The target was a DNA-binding protein from Actinomycetes, possibly a single domain of it, with the sequence: MTSVEKTAVAVPIEQEVHPATDGERHAYLTTAEVAELLRTPVETIRYWRHIGKGPRSFKIGRRVLYDHRDIHDFVNEARNSEDR

The starting binder had the sequence: SRAALERLYRESLSEETEEIASDLDDDLPEDFEAAIRRYLELAEERARQGKRPEARVFLAQAYGLARQFPELEEKFAPRMERVLRAIQ

The predicted pose of the binder on its target:
């Protein structure tokens, strides 16, 4: 009888495919990806970081990464300034 | 030449370039032209030290910023081309 092992595989299905695991769709972006997203030269994104401006960033080791939400906050701040 | 600076710029989009740029310890001025000048000073310093990969990164930074404004690109072109020749 191998049905126990087959049944065991079925038991955790609902827990393994939770939509909450798709929350990682807030994937972090590299500087080059931010440049493409904002249609801004990569050198400008690096310059902003070097002067403490632009979207908030963080480092994992030597990699500079950006959270998608922080990019949106930066864009919204810019849009609100122009709407004055 | 501008064509050679443009080629350097395209080649500088690599992950190695990003890692070098991320390790910059200097504070950059917020003034755009002053920042270009500072990147060029860094490129020249690294070139004199024989640190070609770092010099290329900072030259690419200077060029990438300067090319956004025709007057700045023209102003810095002779200096950028001189650094480019020194690191090739």
């Amino acid at each position: 009888m191998t049905s126990v092992e087959k049944t065991a595989v079925a038991v955790p299905i609902e827990q393994e495919v939770h939509p909450a695991t798709d929350g990682e769709r807030h994937a972090y972006l590299t500087t080059a990806e931010v440049a493409e997203l904002l249609r801004t030269p990569v050198e400008t994104i690096r310059y902003w970081r070097h002067i403490g401006k632009g979207p908030r960033s963080f480092k994992i080791g030597r990699r500079v990464l950006y959270d998608h939400r922080d990019i949106h906050d930066f864009v919204n701040e810019a849009r609100n300034s122009e709407d004055r | 030449s501008r064509a050679a600076l443009e080629r350097l710029y395209r080649e500088s989009l690599s992950e190695e370039t990003e890692e070098i740029a991320s390790d910059l310890d200097d504070d950059l001025p917020e003034d755009f032209e002053a920042a270009i000048r500072r990147y060029l000073e860094l490129a020249e310093e690294r070139a004199r030290q024989g640190k070609r990969p770092e010099a290329r990164v900072f030259l690419a930074q200077a060029y990438g910023l300067a090319r956004q404004f025709p007057e700045l690109e023209e102003k810095f072109a002779p200096r950028m081309e001189r650094v480019l020749r020194a690191i090739q």

All structures were computer models, and all effects on binding were predicted from them rather than measured.

## Step 1: positions 32 and 65

Phe32 to Ser and Leu65 to Lys were evaluated together, and this binder was predicted to bind far more weakly than the starting design, which remained the current lead. Phe32 in the binder's third helix and Leu65 in its fourth had both rested against target Tyr47, with Leu65 also touching target Glu43. The variant could not be placed reliably on the target. Removing hydrophobic cover from the tyrosine was a plausible cause, although the edits were not separated.

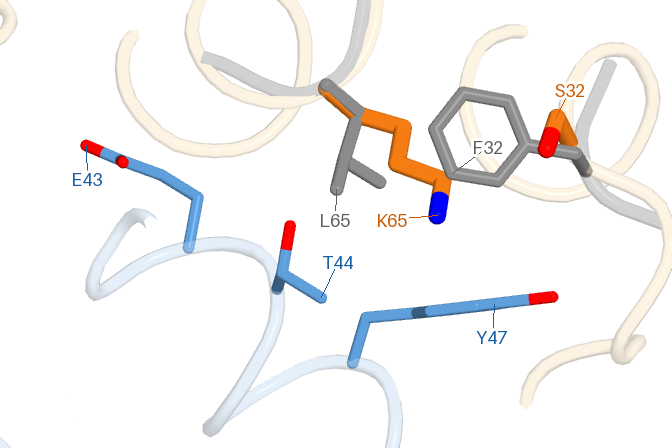
Phe32 to Ser and Leu65 to Lys, overlaid on the earlier pose near target Glu43, Thr44 and Tyr47, with old side chains gray, new ones orange and target residues blue. Each close-up shows one of several predicted models, with close polar atoms joined by dashes; the description keeps to bonds found in a majority of the models.

## Step 2: position 35

For Ala35 to Val, predicted binding deteriorated sharply relative to the current lead. The alanine, in the binder's third helix, had lain against target Tyr47, whereas the valine variant yielded no dependable binding geometry. This suggested a fit close enough to admit a methyl group but little more.

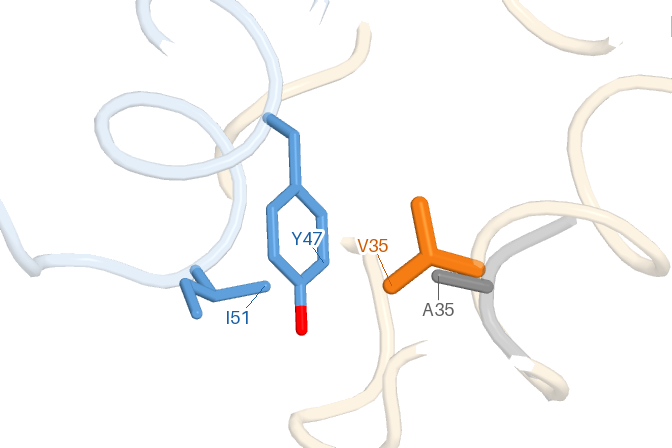
Ala35 to Val, overlaid on the earlier pose beside target Tyr47 and Ile51.

## Step 3: positions 18 and 69

Engineered into the current lead, Glu18 to Asp and Phe69 to Lys tightened predicted binding, and both were carried forward. In the binder's second helix, Asp18 kept the glutamate's hydrogen bond and packing with target Thr31 and its salt bridge with target Arg46, while adding a salt bridge to target Arg49. Position 69, in a binder loop, made no persistent target contact as either residue. The extra charge pairing may have helped, but neither edit could be credited individually.

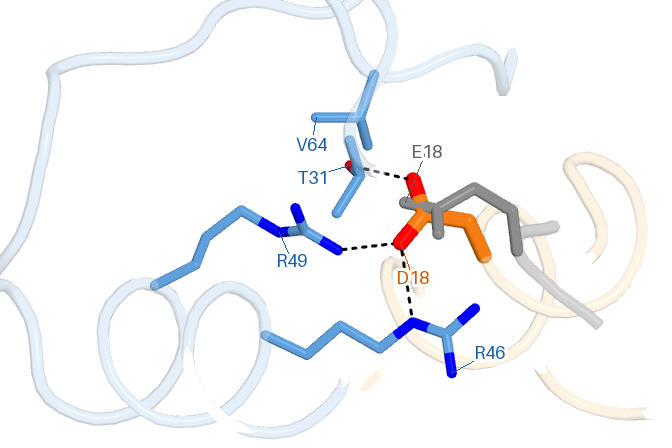
Glu18 to Asp, with target Thr31, Arg46, Arg49 and Val64.

## Step 4: position 19

Once Glu19 to Phe was made, the binder was expected to grip the target more loosely than the current lead. The glutamate, in the binder's second helix, had only grazed target Arg62 and Arg63, and the new ring packed against both. However, binder Asp18 lost its packing on target Thr31 and its salt bridge to target Arg49. The bulky ring may have gained contact at its neighbor's expense.

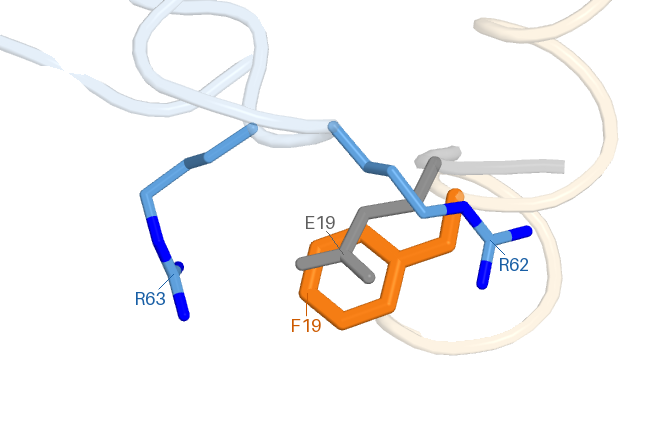
Glu19 to Phe, with target Arg62 and Arg63.

## Step 5: position 35

Ala35 to Lys gave a binder predicted to bind much more weakly than the current lead. In place of the alanine's contact with target Tyr47, the model offered no trustworthy arrangement of the complex. A long, charged side chain had thus fared like the branched, nonpolar valine, pointing to size as their shared problem.

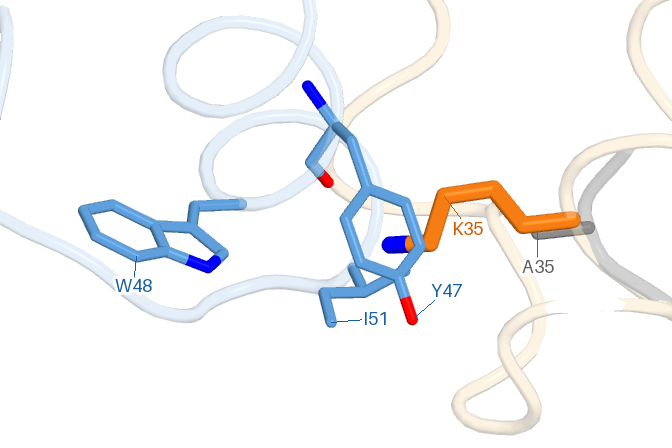
Ala35 to Lys, overlaid on the earlier pose near target Tyr47, Trp48 and Ile51.

## Step 6: position 23

With Asp23 to Lys, computed binding fell far below that of the current lead. The aspartate, at the end of the binder's second helix, had formed a salt bridge with target Arg62; lysine instead placed a positive charge near that arginine. Binder Asp18 also lost its bridge to target Arg49. Exchanging attraction for repulsion on this basic surface probably accounted for much of the decline.

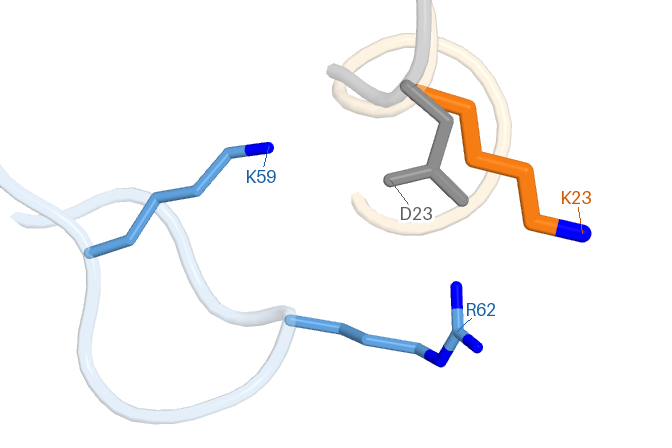
Asp23 to Lys, with target Lys59 and Arg62.

## Step 7: position 17

Introducing Thr17 to Gly strengthened predicted binding, and the variant became the current lead. Both residues, in the binder's second helix, made only marginal contact with target Arg46. Elsewhere, binder Leu28 gained a hydrogen bond between its backbone and that of target His50, while binder Asp18 lost its bridge to target Arg49. Glycine usually destabilizes helices, but here it may have let the helix and following loop settle differently. The local contacts did not explain the gain.

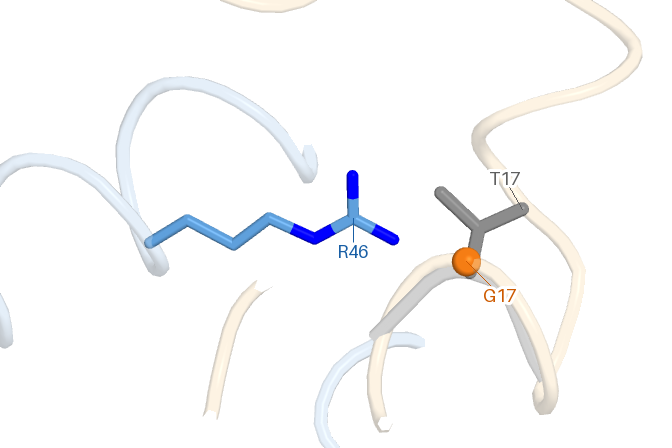
Thr17 to Gly, with target Arg46.

## Step 8: position 32

After Phe32 to Tyr, the modelled grip on the target was looser than the current lead's. The ring still packed on target Tyr47. The binder even gained salt bridges from Glu19 to target Arg62 and from Asp23 to target Lys59, plus a hydrogen bond from its Pro29 backbone to target Tyr47. These contacts did not account for the decline, though the added hydroxyl may have been costly to bury without a partner.

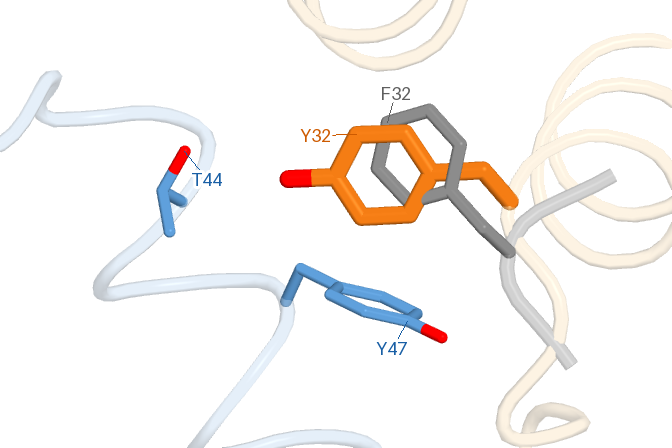
Phe32 to Tyr, with target Thr44 and Tyr47.

## Step 9: position 22

Ser22 to Arg was evaluated next and was predicted to bind far more weakly than the current lead. The serine, in the binder's second helix, had hydrogen-bonded through its backbone to target Lys59 and had also bonded to the backbone of target Arg62. Arginine packed on target Lys59, Arg62 and Val64 and bonded to the target backbone at Gly61 and Arg62, but brought its positive charge close to Lys59. Binder Asp18 regained its bridge to target Arg49, while binder Asp23 lost its bridge to target Arg62. Crowding and repulsion apparently outweighed the added contacts.

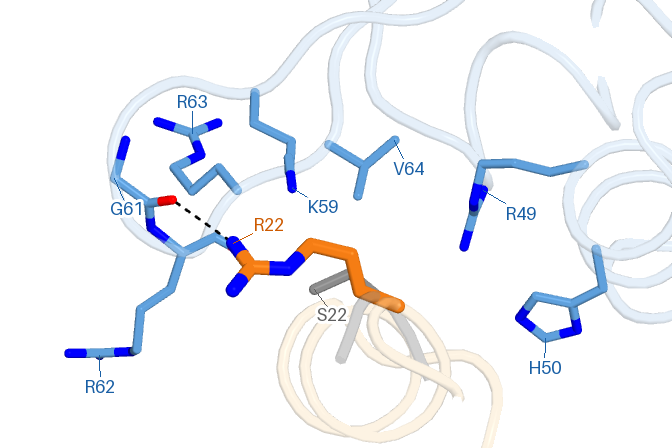
Ser22 to Arg, with target Arg49, His50, Lys59, Gly61, Arg62, Arg63 and Val64.

## Step 10: position 28

For Leu28 to Tyr, predicted binding worsened greatly against the current lead. The leucine, in the loop after the binder's second helix, had packed on target His50 and shared a backbone hydrogen bond with it. Tyrosine touched target His50 and Ile51 but lacked that bond, and binder Gln61 lost its hydrogen bond to target Arg46. The larger ring may have pushed the loop out of position.

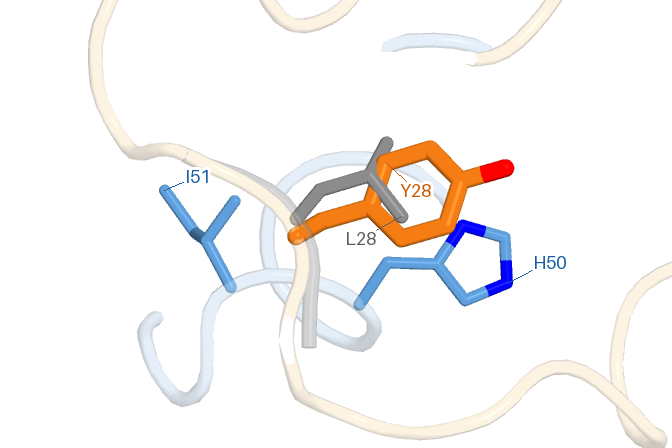
Leu28 to Tyr, with target His50 and Ile51.

## Step 11: positions 12 and 39

Built into the current lead, Ser12 to Asp and Tyr39 to Asp greatly loosened predicted binding. Ser12, in the binder's first helix, had hydrogen-bonded through its backbone to target Arg46, and Tyr39, in the third, had both packed on and hydrogen-bonded to target His50. The variant had no reliable docked position. Replacing the ring with a short acid was a plausible cause, but the edit at position 12 could also have contributed.

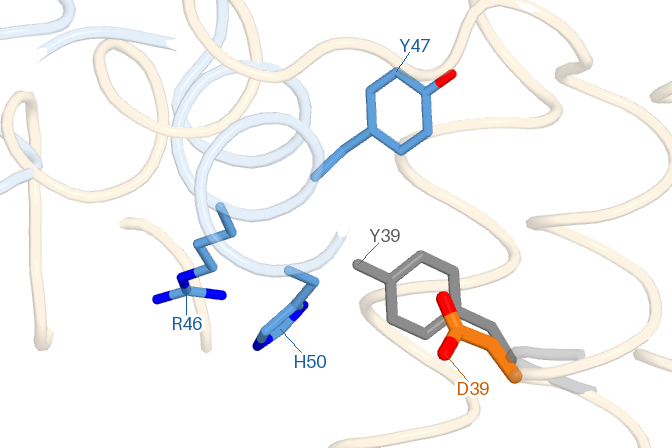
Tyr39 to Asp, overlaid on the earlier pose near target Arg46, Tyr47 and His50.

## Step 12: positions 22 and 35

Once Ser22 to Gly and Ala35 to Ile were made, the binder was expected to hold the target far more loosely than the current lead. Gly22 retained the backbone hydrogen bond to target Lys59 but lost the bond to the backbone of target Arg62. Ile35 still packed on target Tyr47. Binder Glu19 and Asp23 gained salt bridges to target Arg62 and Lys59, respectively, whereas binder Leu28 lost its backbone bond with target His50. Either the missing hydroxyl or the extra bulk at position 35 could have been responsible.

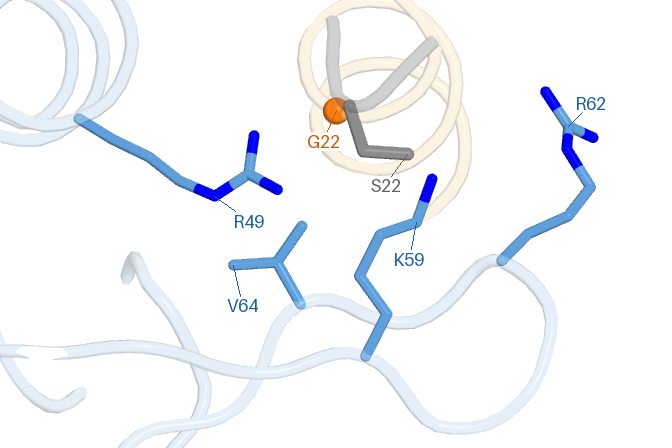
Ser22 to Gly, with target Arg49, Lys59, Arg62 and Val64.

## Step 13: positions 20 and 68

The binder carrying Ile20 to Thr and Gln68 to Tyr was predicted to bind much more weakly than the current lead. Position 20, in the binder's second helix, lost its faint contact with target Arg62. In the fourth helix, Gln68 had hydrogen-bonded to target Thr44; tyrosine instead bonded to the backbone of target Glu43 and packed on target Glu43 and Tyr47. The whole binder docked differently, so these contacts belonged to another arrangement, and the effects of the edits could not be disentangled.

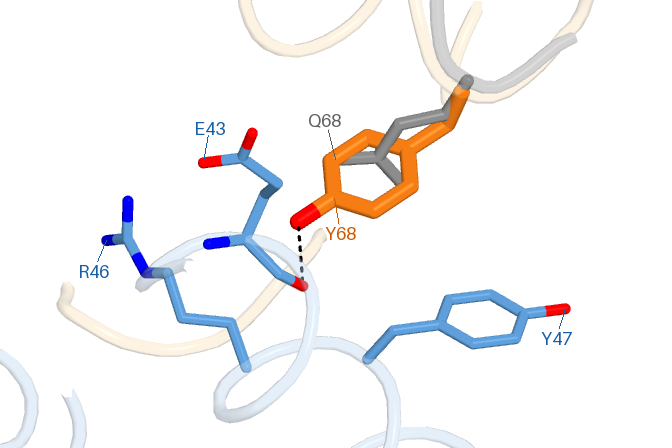
Gln68 to Tyr, with the old binder overlaid on the new pose beside target Glu43, Arg46 and Tyr47.

## Step 14: position 18

With Asp18 to Glu, predicted binding improved over the current lead, and this return to the starting residue was carried forward. Glutamate made the same contacts as aspartate with target Thr31 and Arg46. Elsewhere, salt bridges appeared from binder Glu19 to target Arg62 and from binder Arg67 to target Glu43. With Gly17 next door, the longer acid may have allowed better seating. The result also cast doubt on aspartate as the source of the gain in step 3.

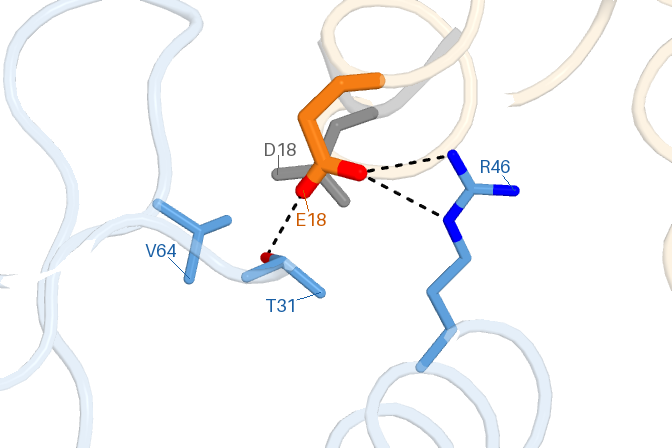
Asp18 to Glu, with target Thr31, Arg46 and Val64.

## Step 15: positions 39 and 69

Together, Tyr39 to Phe and Lys69 to Arg greatly weakened computed binding relative to the current lead. Phe39 still packed on target His50 but could not hydrogen-bond to it, and the backbone of binder Ala21 lost its bonds to target Arg49 and His50. Position 69 again had no lasting target contact. The missing hydroxyl was the likelier cause, although it was not tested alone.

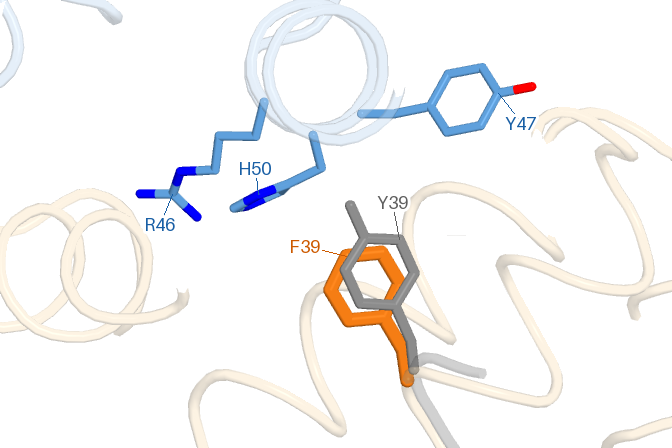
Tyr39 to Phe, with target Arg46, Tyr47 and His50.

## Step 16: position 24

After Leu24 to Thr, the predicted grip was much looser than the current lead's. This binder loop position kept its packing on target His50 but lost its backbone hydrogen bonds to target Arg49 and His50. Binder Ala21 also lost its backbone bond to target Arg49, and binder Asp25 its salt bridge to target Lys59. New packing of binder Ser22 on target Val64 and binder Leu28 on target Ile51 evidently did not compensate. Threonine, which branches close to the backbone, may have distorted the loop.

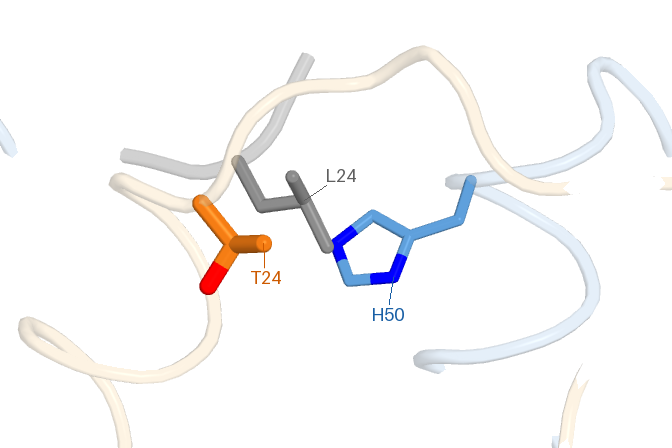
Leu24 to Thr, with target His50.

## Step 17: position 19

Glu19 to Leu was predicted to bind about as strongly as the current lead and was not adopted. Leucine preserved the packing on target Arg62 but gave up the salt bridge. Binder Ser22 gained packing on target Val64 and lost its bond to the backbone of target Arg62. The charge at position 19 therefore seemed dispensable, and leucine appeared easier to accommodate than phenylalanine had been in an earlier lead.

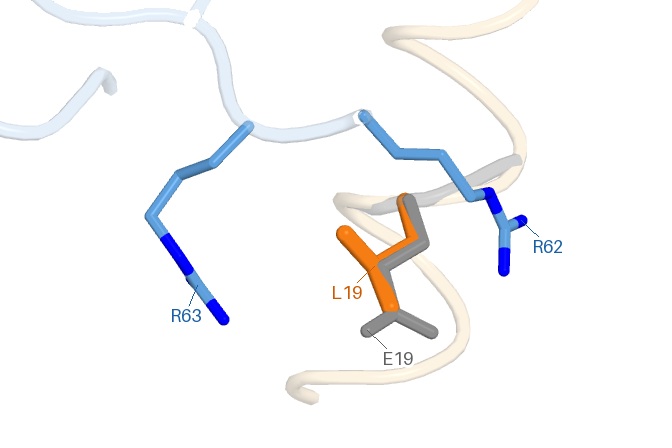
Glu19 to Leu, with target Arg62 and Arg63.

## Step 18: position 22

For Ser22 to Leu, predicted binding dropped steeply from that of the current lead. Leucine packed on target His50 but lost the serine's hydrogen bonds to target Arg49, Lys59 and Arg62. Binder Glu19 and Asp25 lost their salt bridges to target Arg62 and Lys59, respectively, and binder Ala21 its backbone bond to target Arg49. Considered alongside arginine and, less conclusively, glycine, this suggested a site suited to a small hydrogen-bonding side chain.

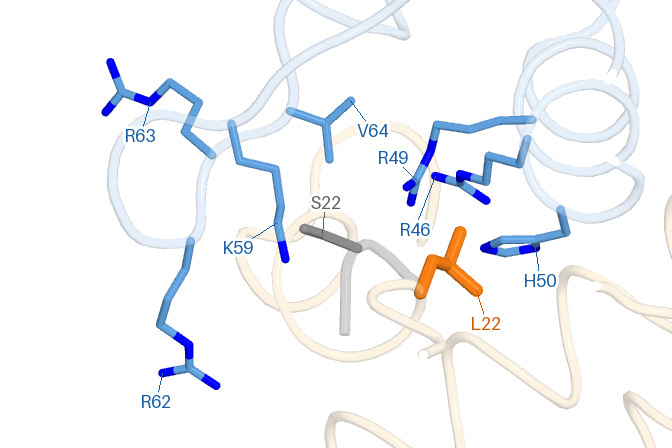
Ser22 to Leu, with target Arg46, Arg49, His50, Lys59, Arg62, Arg63 and Val64.

## The final design and the target's preferences

The best design came from step 14 and differed from the start only by Thr17 to Gly and Phe69 to Lys. It was predicted to bind far more strongly than the starting binder, through a confidently modelled interface.

Its sequence was: SRAALERLYRESLSEEGEEIASDLDDDLPEDFEAAIRRYLELAEERARQGKRPEARVFLAQAYGLARQKPELEEKFAPRMERVLRAIQ

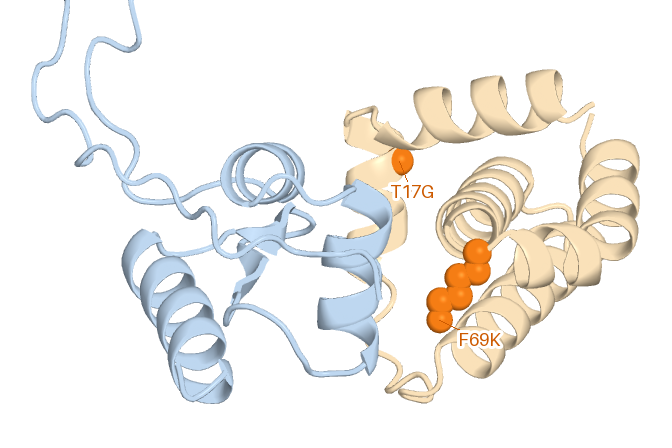
The final complex, with the target pale blue, the binder pale orange and side chains that differ from the start as orange spheres.

The predictions favored nonpolar packing around target Tyr47, supplied by binder Phe32, Leu65 and a small Ala35. At target His50, they favored binder Leu24 and Leu28, whose backbones also formed hydrogen bonds, and probably the hydroxyl of binder Tyr39. Binder Tyr9, Gln61, Arg67 and Gln68 provided polar contacts to target Glu43 and Thr44, although none was tested alone.

Along the basic surface formed by target Arg46, Arg49, Lys59 and Arg62, the preferred binder carried the acids Glu18, Asp23 and the untested Asp25 around a small, polar Ser22. Glycine was favored over threonine at binder position 17, apparently indirectly, and position 19 accepted either glutamate or leucine.

The predictions argued against positive charge at binder positions 22 and 23, extra bulk at 22, 28 and 35, phenylalanine at 19, threonine at 24 and tyrosine at 32. Added contacts were often insufficient: the models generally favored preserving the close fit and backbone hydrogen bonding around target Tyr47, Arg49 and His50.